# Reading a profilin interface, edit by edit

The surface of Dictyostelium profilin covered by this 66-residue minibinder combines aromatic side chains on strands, the face of a neighboring helix, and several largely polar loops.

Target sequence: MVAINEAFIKTNILDQNVNYIDACIIGAPEKICLGKSNNFQISNEEVKKVTEVFTLFRDAPIVIGGKSYTRTKSTASYIIAKHDTTGIALFQNNMGLIAIARYLDGTIEQENILKTLQHTILKALA

Starting binder: MPYLDMENATPAEQRAQLQTYYDYLLDEFDEVAARVAAGTATSLDRFDYDYLQDALADLEERLRAQ

Predicted structure:
Amino acid sequence: MVAINEAFIKTNILDQNVNYIDACIIGAPEKICLGKSNNFQISNEEVKKVTEVFTLFRDAPIVIGGKSYTRTKSTASYIIAKHDTTGIALFQNNMGLIAIARYLDGTIEQENILKTLQHTILKALA
Amino acid sequence: MPYLDMENATPAEQRAQLQTYYDYLLDEFDEVAARVAAGTATSLDRFDYDYLQDALADLEERLRAQ
Repeated sequence: MVAINEAFIKTNILDQNVNYIDACIIGAPEKICLGKSNNFQISNEEVKKVTEVFTLFRDAPIVIGGKSYTRTKSTASYIIAKHDTTGIALFQNNMGLIAIARYLDGTIEQENILKTLQHTILKALA
Repeated sequence: MPYLDMENATPAEQRAQLQTYYDYLLDEFDEVAARVAAGTATSLDRFDYDYLQDALADLEERLRAQ
């Protein structure tokens, strides 16, 4: 696994579109934030809750940075949600790496967001 | 394939969880595949189609190994 630091997240997520705000990567087995862009706000309690959002039969809001995001699409592997003008996307792989990005809602195609998160996790594991 | 936290699960509970995820993903795949066949698939549906194919194949392998 490569170092998941601020520069890694900037290069692989934020630089892919000017409308990305910030991002992080969570490890579900360890229940920790493995790395984040500058000023991404997530508490330890929020990290723990995020590791549980992909369980089946769950449709509760996603709380990150003290803000509650309403899911607009949710699968076993990814979640698209929003709060006001801010969108958030979460993508989880089979090893429990969860990539999270916040962006200006409606300004980036959802497929491209998910591909970016998926590719970032793949690069982290290279 | 989604991450499955099976800590404290018995082998039977682990198999049941795998089967539940498999059945759920198969239902999602069938819906997406129908839209692809009908020519109404969105770009996100095409992402889902590719991802679900790989995830289902992995879950089938894991279920066989049980």

The binder's second helix lies across profilin's K73, Y78 and F91 and reaches the target helix bearing E111 and Q118. Its first helix meets target T75 and A76, while its N-terminal loop rests near target P29 and N94.

All structures here are computer models, and all binding outcomes are predicted from them rather than measured. Each round compares one edit with the reference, the best design so far.

## 1. L44K

L44, in the binder's second helix, rests against target K73. Is L44K worth synthesizing for tighter binding?

Result: No, it is predicted to bind far worse. The model finds no reliable placement for the binder. Repulsion between the new lysine and target K73 is a plausible cause.

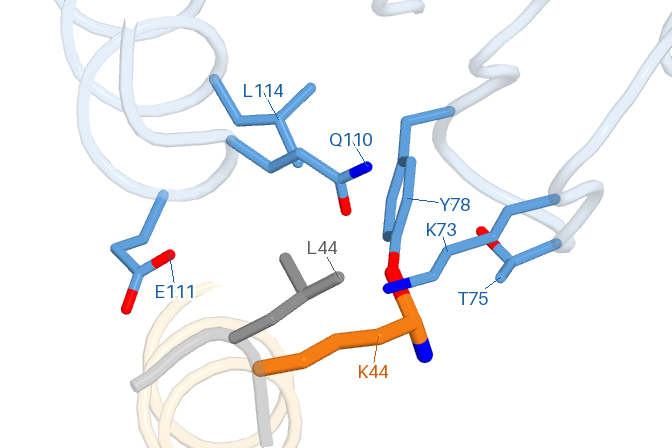
L44K near target K73, Y78 and E111, with the old side chain gray, the new one orange and target residues blue. Each close-up shows one of several predicted models, with close polar atoms joined by dashes; the text goes by what most predictions agree on, which may be fewer bonds.

## 2. F47Y

F47, also in the binder's second helix, nestles among target Y78, F91, L114, K115 and Q118. How does binding shift, if at all, with F47Y?

Result: Predicted binding shifts downward. The binder moves, and tyrosine retains only target F91 and Q118. The added hydroxyl may fit poorly in this largely nonpolar patch.

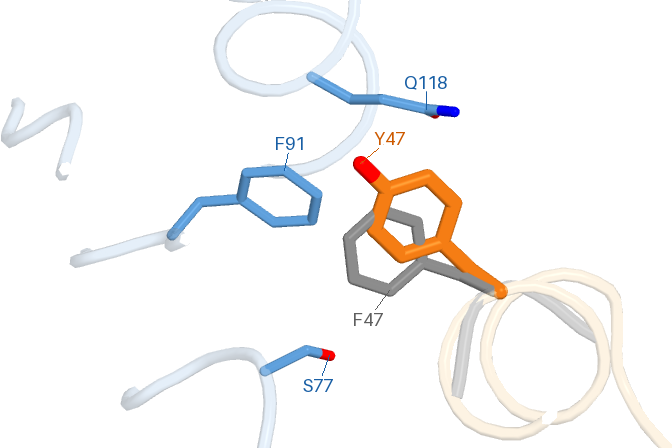
F47Y with target S77, F91 and Q118.

## 3. Y51E

One turn along, binder Y51 hydrogen-bonds to target S77 and lies against it and F91. Is it true that Y51E leaves binding unaffected?

Result: Yes, the prediction is essentially unchanged, and the reference stays. Glutamate hydrogen-bonds to target Q118, and binder Y3 gains a backbone hydrogen bond with target N93. These may offset the lost contacts.

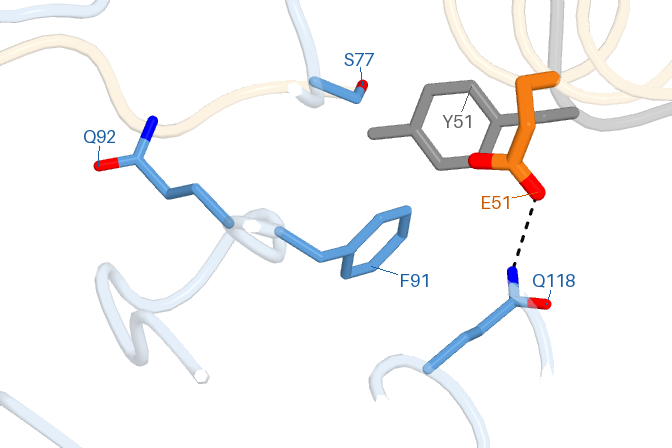
Y51E with target S77, F91 and Q118.

## 4. F47D

F47D puts aspartate where the binder's ring meets target Y78, F91 and L114. Is it better, worse or the same as the reference?

Result: Far worse in the prediction, with no dependable bound arrangement. Burying a short, charged side chain here probably costs hydration while sacrificing the ring's packing.

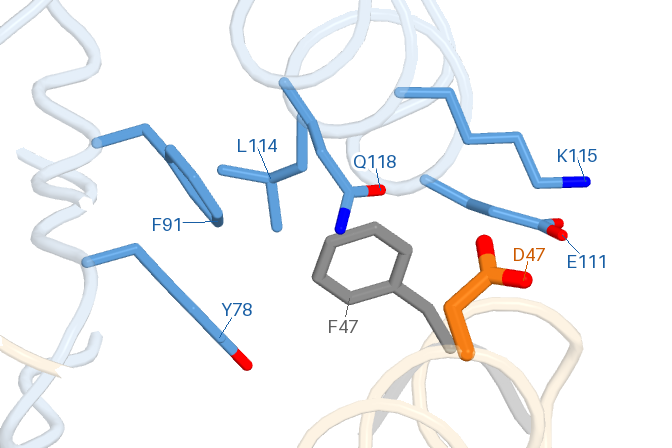
F47D with target Y78, F91 and L114.

## 5. E28L

E28, in the binder's first helix, touches T75 in a target loop. If E28L is built, does it beat the reference?

Result: Probably not; it is predicted to fall short. Leucine makes no lasting target contact, which suggests that this loop offers little to a hydrophobic side chain.

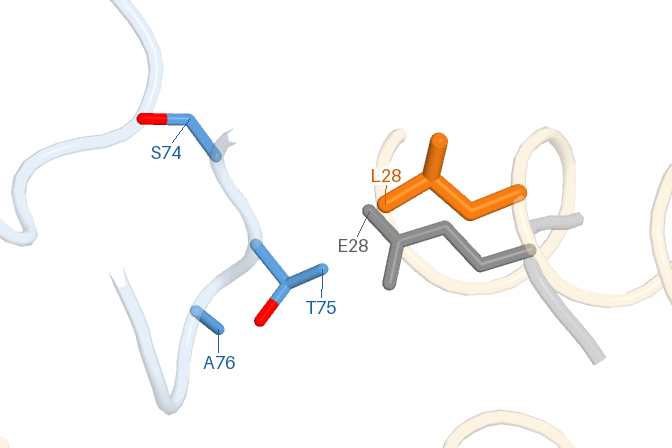
E28L with target S74, T75 and A76.

## 6. L44E

L44E replaces the binder leucine beside target K73 with a negative charge. Is this one worth making to tighten binding?

Result: No, computed binding is far worse. No convincing complex emerges, despite the possibility of a salt bridge. Since both charges fail, losing leucine's nonpolar surface looks more important than repulsion.

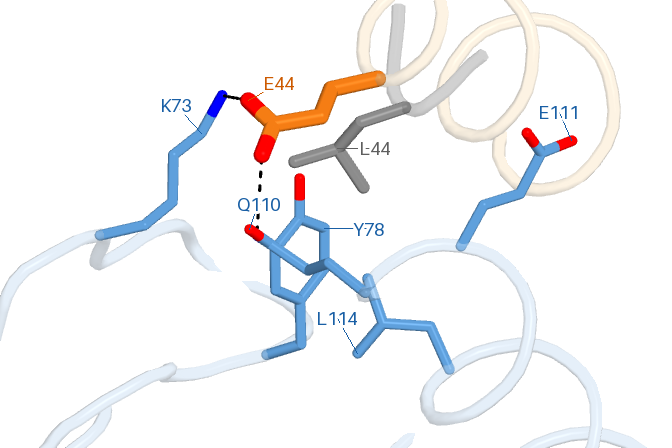
L44E with target K73, Y78 and E111.

## 7. F47L

F47L trades the binder's ring, between target F91 and L114, for a smaller hydrophobic group. Which way does binding move, if either?

Result: Predicted binding stays about level, so the edit is not kept. Leucine holds only target F91 and Q118, but the binder repositions, bringing its Y3 against target K31 and its L4 against target T55. Those gains may compensate.

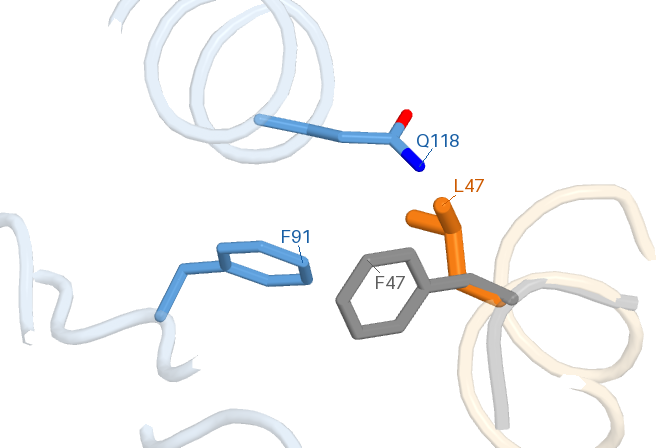
F47L with target F91 and Q118.

## 8. L44N

L44N makes the binder residue touching target K73 polar but uncharged. Does that leave binding unaffected?

Result: No, modelled binding drops steeply, and the binder cannot be placed with confidence. Asparagine is close to leucine in size, which strengthens the case that this position needs nonpolar character.

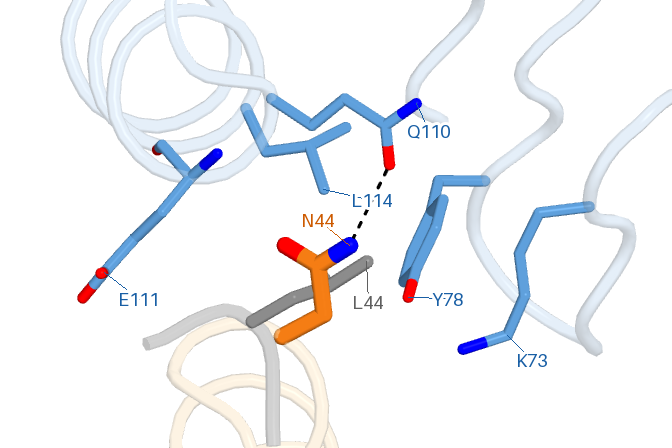
L44N with target K73, Y78 and L114.

## 9. Y51K

Y51K substitutes lysine for the binder tyrosine that meets target S77 and F91. Is binding better, worse or the same?

Result: Worse, by prediction. Lysine only grazes target Q118. Unlike glutamate, it apparently gives up the ring without earning a hydrogen bond in return.

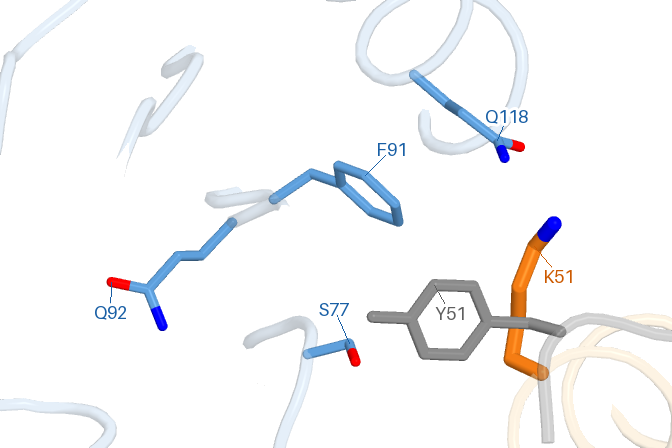
Y51K with target S77, F91 and Q118.

## 10. E28F

E28F places an aromatic ring where the binder's glutamate touches target T75. Can it outdo the reference?

Result: Probably not; its computed binding is weaker. No trustworthy placement is available to inspect, but the outcome echoes E28L and suggests that hydrophobic bulk is unwelcome here.

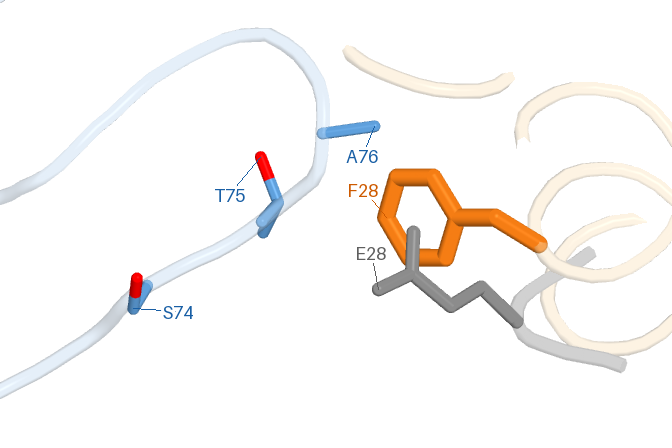
E28F with target S74, T75 and A76.

## 11. M6F

M6, in the binder's N-terminal loop, has no persistent contact with profilin. Does M6F merit synthesis if tighter binding is the goal?

Result: Likely yes; predicted binding is far better, and this becomes the reference. F6 makes no persistent contact either, and binder Y3 leaves target N94, M95 and G96. The contacts do not explain the gain, though the ring might reorganize the binder's own loop.

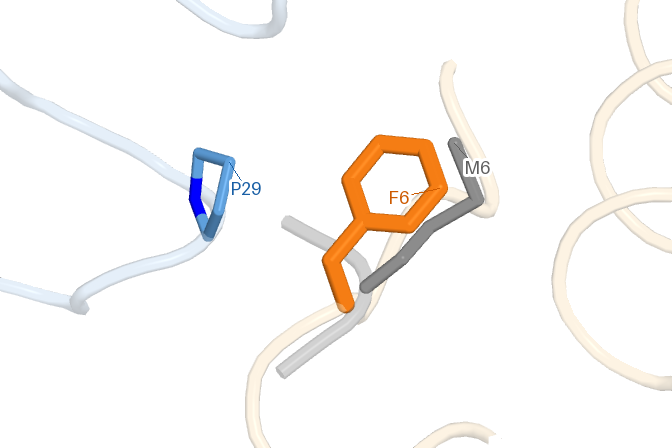
M6F with target P29.

## 12. Y51F

In the new reference, binder Y51 leans on target S77 and F91 without its earlier hydrogen bond. How does binding respond, if at all, to Y51F?

Result: It shifts downward in the prediction. Phenylalanine keeps those neighbors, but the binder moves, and its A55 and D58 lose hydrogen bonds to target N94. The hydroxyl may matter indirectly, through how the helix sits.

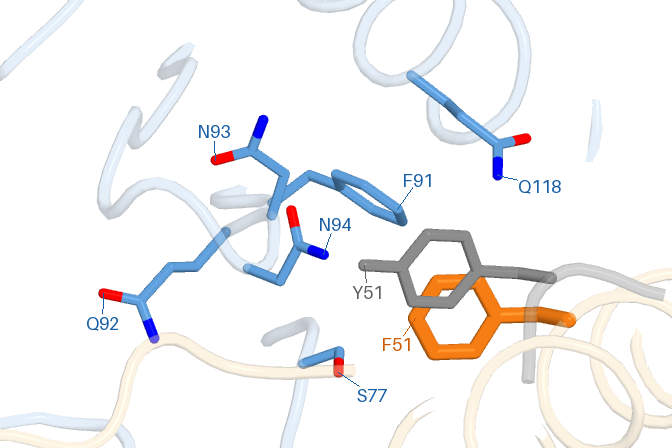
Y51F with target S77, F91 and N94.

## 13. F47N

Binder F47 still sits among target Y78, F91, L114, K115 and Q118. Is binding indifferent to F47N?

Result: No, it is predicted to fall sharply, and the model gives no credible complex. A neutral amide fails as aspartate does, so the likely problem is lost hydrophobic bulk rather than charge alone.

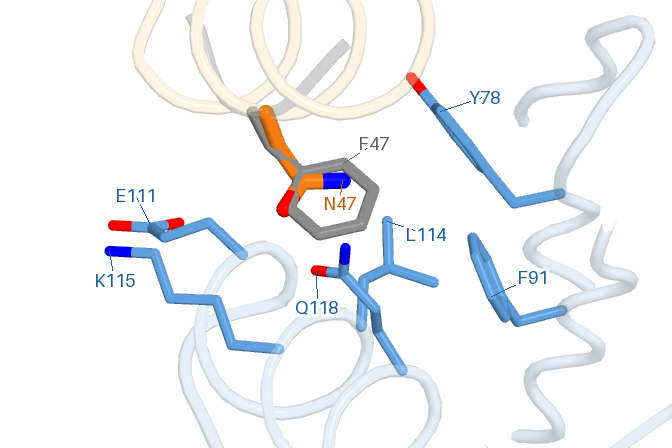
F47N with target Y78, F91 and L114.

## 14. E28R

Binder E28 now touches target T75 and A76 and hydrogen-bonds to the latter's backbone. Is E28R better than, worse than or equal to the reference?

Result: Far worse, as computed. Arginine finds no stable partner, and binder A55, L59 and R62 lose contacts with target N94. Glutamate probably accepts a backbone hydrogen bond, something arginine, leucine and phenylalanine side chains cannot do.

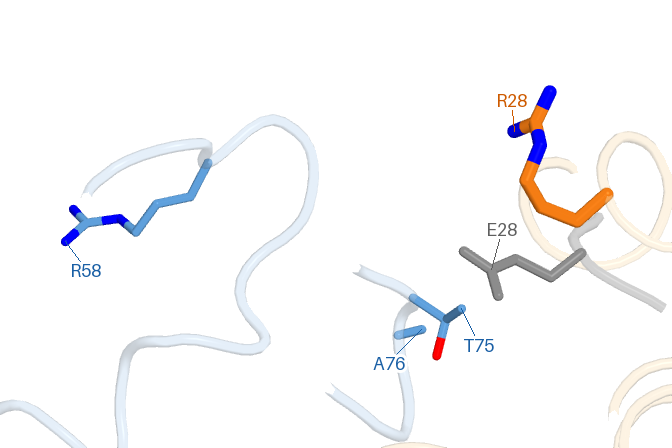
E28R with target R58, T75 and A76.

## 15. L59K

L59, late in the binder's second helix, lies against N94 in a target loop. Once built, does L59K beat the reference?

Result: Probably not; it is predicted to fall far short, with no well-defined binding position. Lysine may disturb packing against the target or within the binder itself.

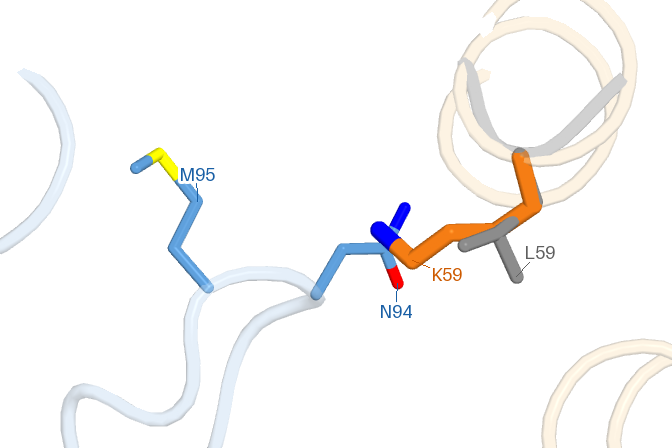
L59K with target N94 and M95.

## 16. E7A

E7, in the binder's N-terminal loop, has no consistent target contact. Is E7A worth making for a tighter grip?

Result: No, it is expected to bind worse. Alanine also lacks a consistent partner. Elsewhere, binder L44 loses target E111 while binder M1 gains a backbone hydrogen bond to target N94. These mixed changes offer no clear explanation.

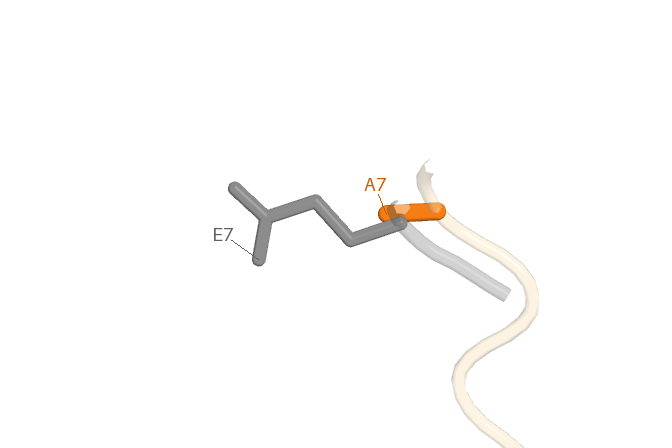
E7A, with no target residue close enough to be drawn.

## 17. F47L

F47L returns, now alongside M6F, replacing the binder ring that spans target Y78, F91, L114, K115 and Q118. Does binding shift, and which way?

Result: Predicted binding shifts downward. Leucine again keeps only target F91 and Q118, and as the binder moves, its Y51 loses target F91. Compared with round 7, this suggests that tolerance for a smaller side chain depends on the rest of the binder.

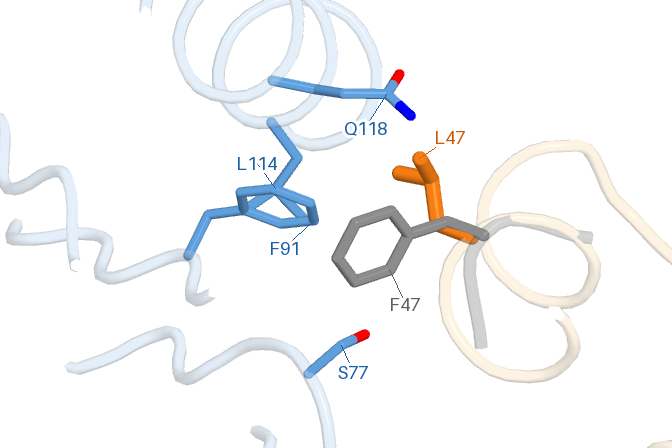
F47L with target F91, L114 and Q118.

## 18. D48P

D48, in the binder's second helix, forms a salt bridge with target K73 in the starting design but only rests against target Y78 in the reference. Is D48P better, worse or the same?

Result: Better in the prediction, so it joins M6F in the reference. The binder resettles, with proline against target T75, S77 and Y78 and binder Y3 against target A28 and T51. Proline often strains a helix, but here the packing of its compact, nonpolar ring may outweigh that cost.

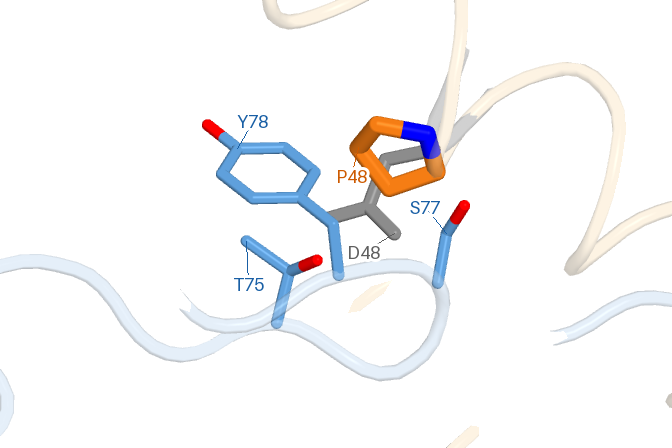
D48P with target T75, S77 and Y78.

## 19. L44F

Binder L44 now contacts target K73, Y78, Q110 and E111. Assuming L44F is made, does it surpass the reference?

Result: Probably not; modelled binding is far worse. Phenylalanine reaches target L114 but loses K73. Taken with the polar replacements, this suggests that the site needs leucine's size and shape as well as its hydrophobicity.

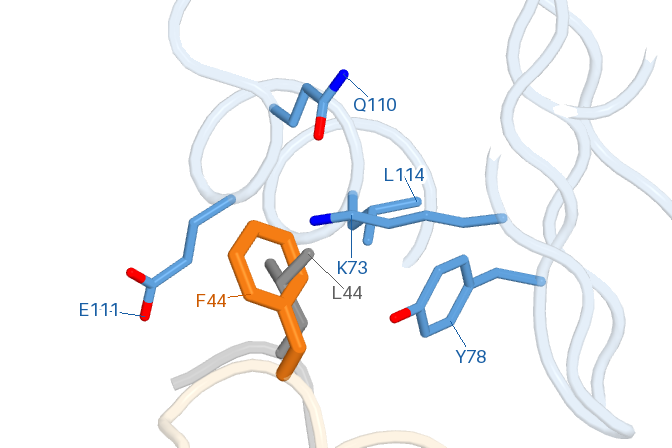
L44F with target K73, Y78 and L114.

## What this target wants

The best design carries M6F and D48P. It is predicted to bind far better than the starting binder, and its interface is modelled with confidence.

Final binder: MPYLDFENATPAEQRAQLQTYYDYLLDEFDEVAARVAAGTATSLDRFPYDYLQDALADLEERLRAQ

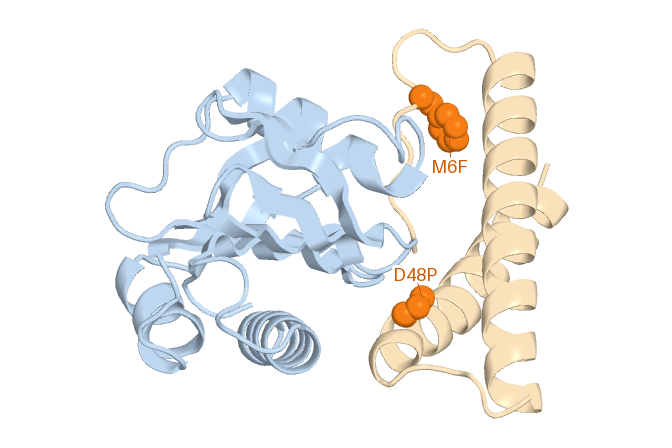
The final complex, with the target pale blue, the binder pale orange and side chains that differ from the start as orange spheres.

The predictions favor a nonpolar core on the binder's second helix: leucine at 44 beside target K73 and Y78, phenylalanine at 47 between target F91 and L114, and proline at 48 against target T75, S77 and Y78.

Around that core, they favor side chains whose oxygens can form hydrogen bonds. In the final model, binder E28 bonds to the backbone of target A76, and binder Y51 to target Q92. Glutamate at 51 is tolerated in the starting design. The predictions also favor L59, F6 and E7 in the binder, for less certain reasons, although E7 does form a salt bridge with target K31 in the final model.

The binder edits they disfavor are polar, charged or bulkier residues at 44, small polar residues or tyrosine at 47, hydrophobic or positive residues at 28, lysine at 51 or 59, and phenylalanine at 51. Leucine at 47 is also best avoided once M6F is present, a reminder to recheck a tolerated edit whenever the reference changes.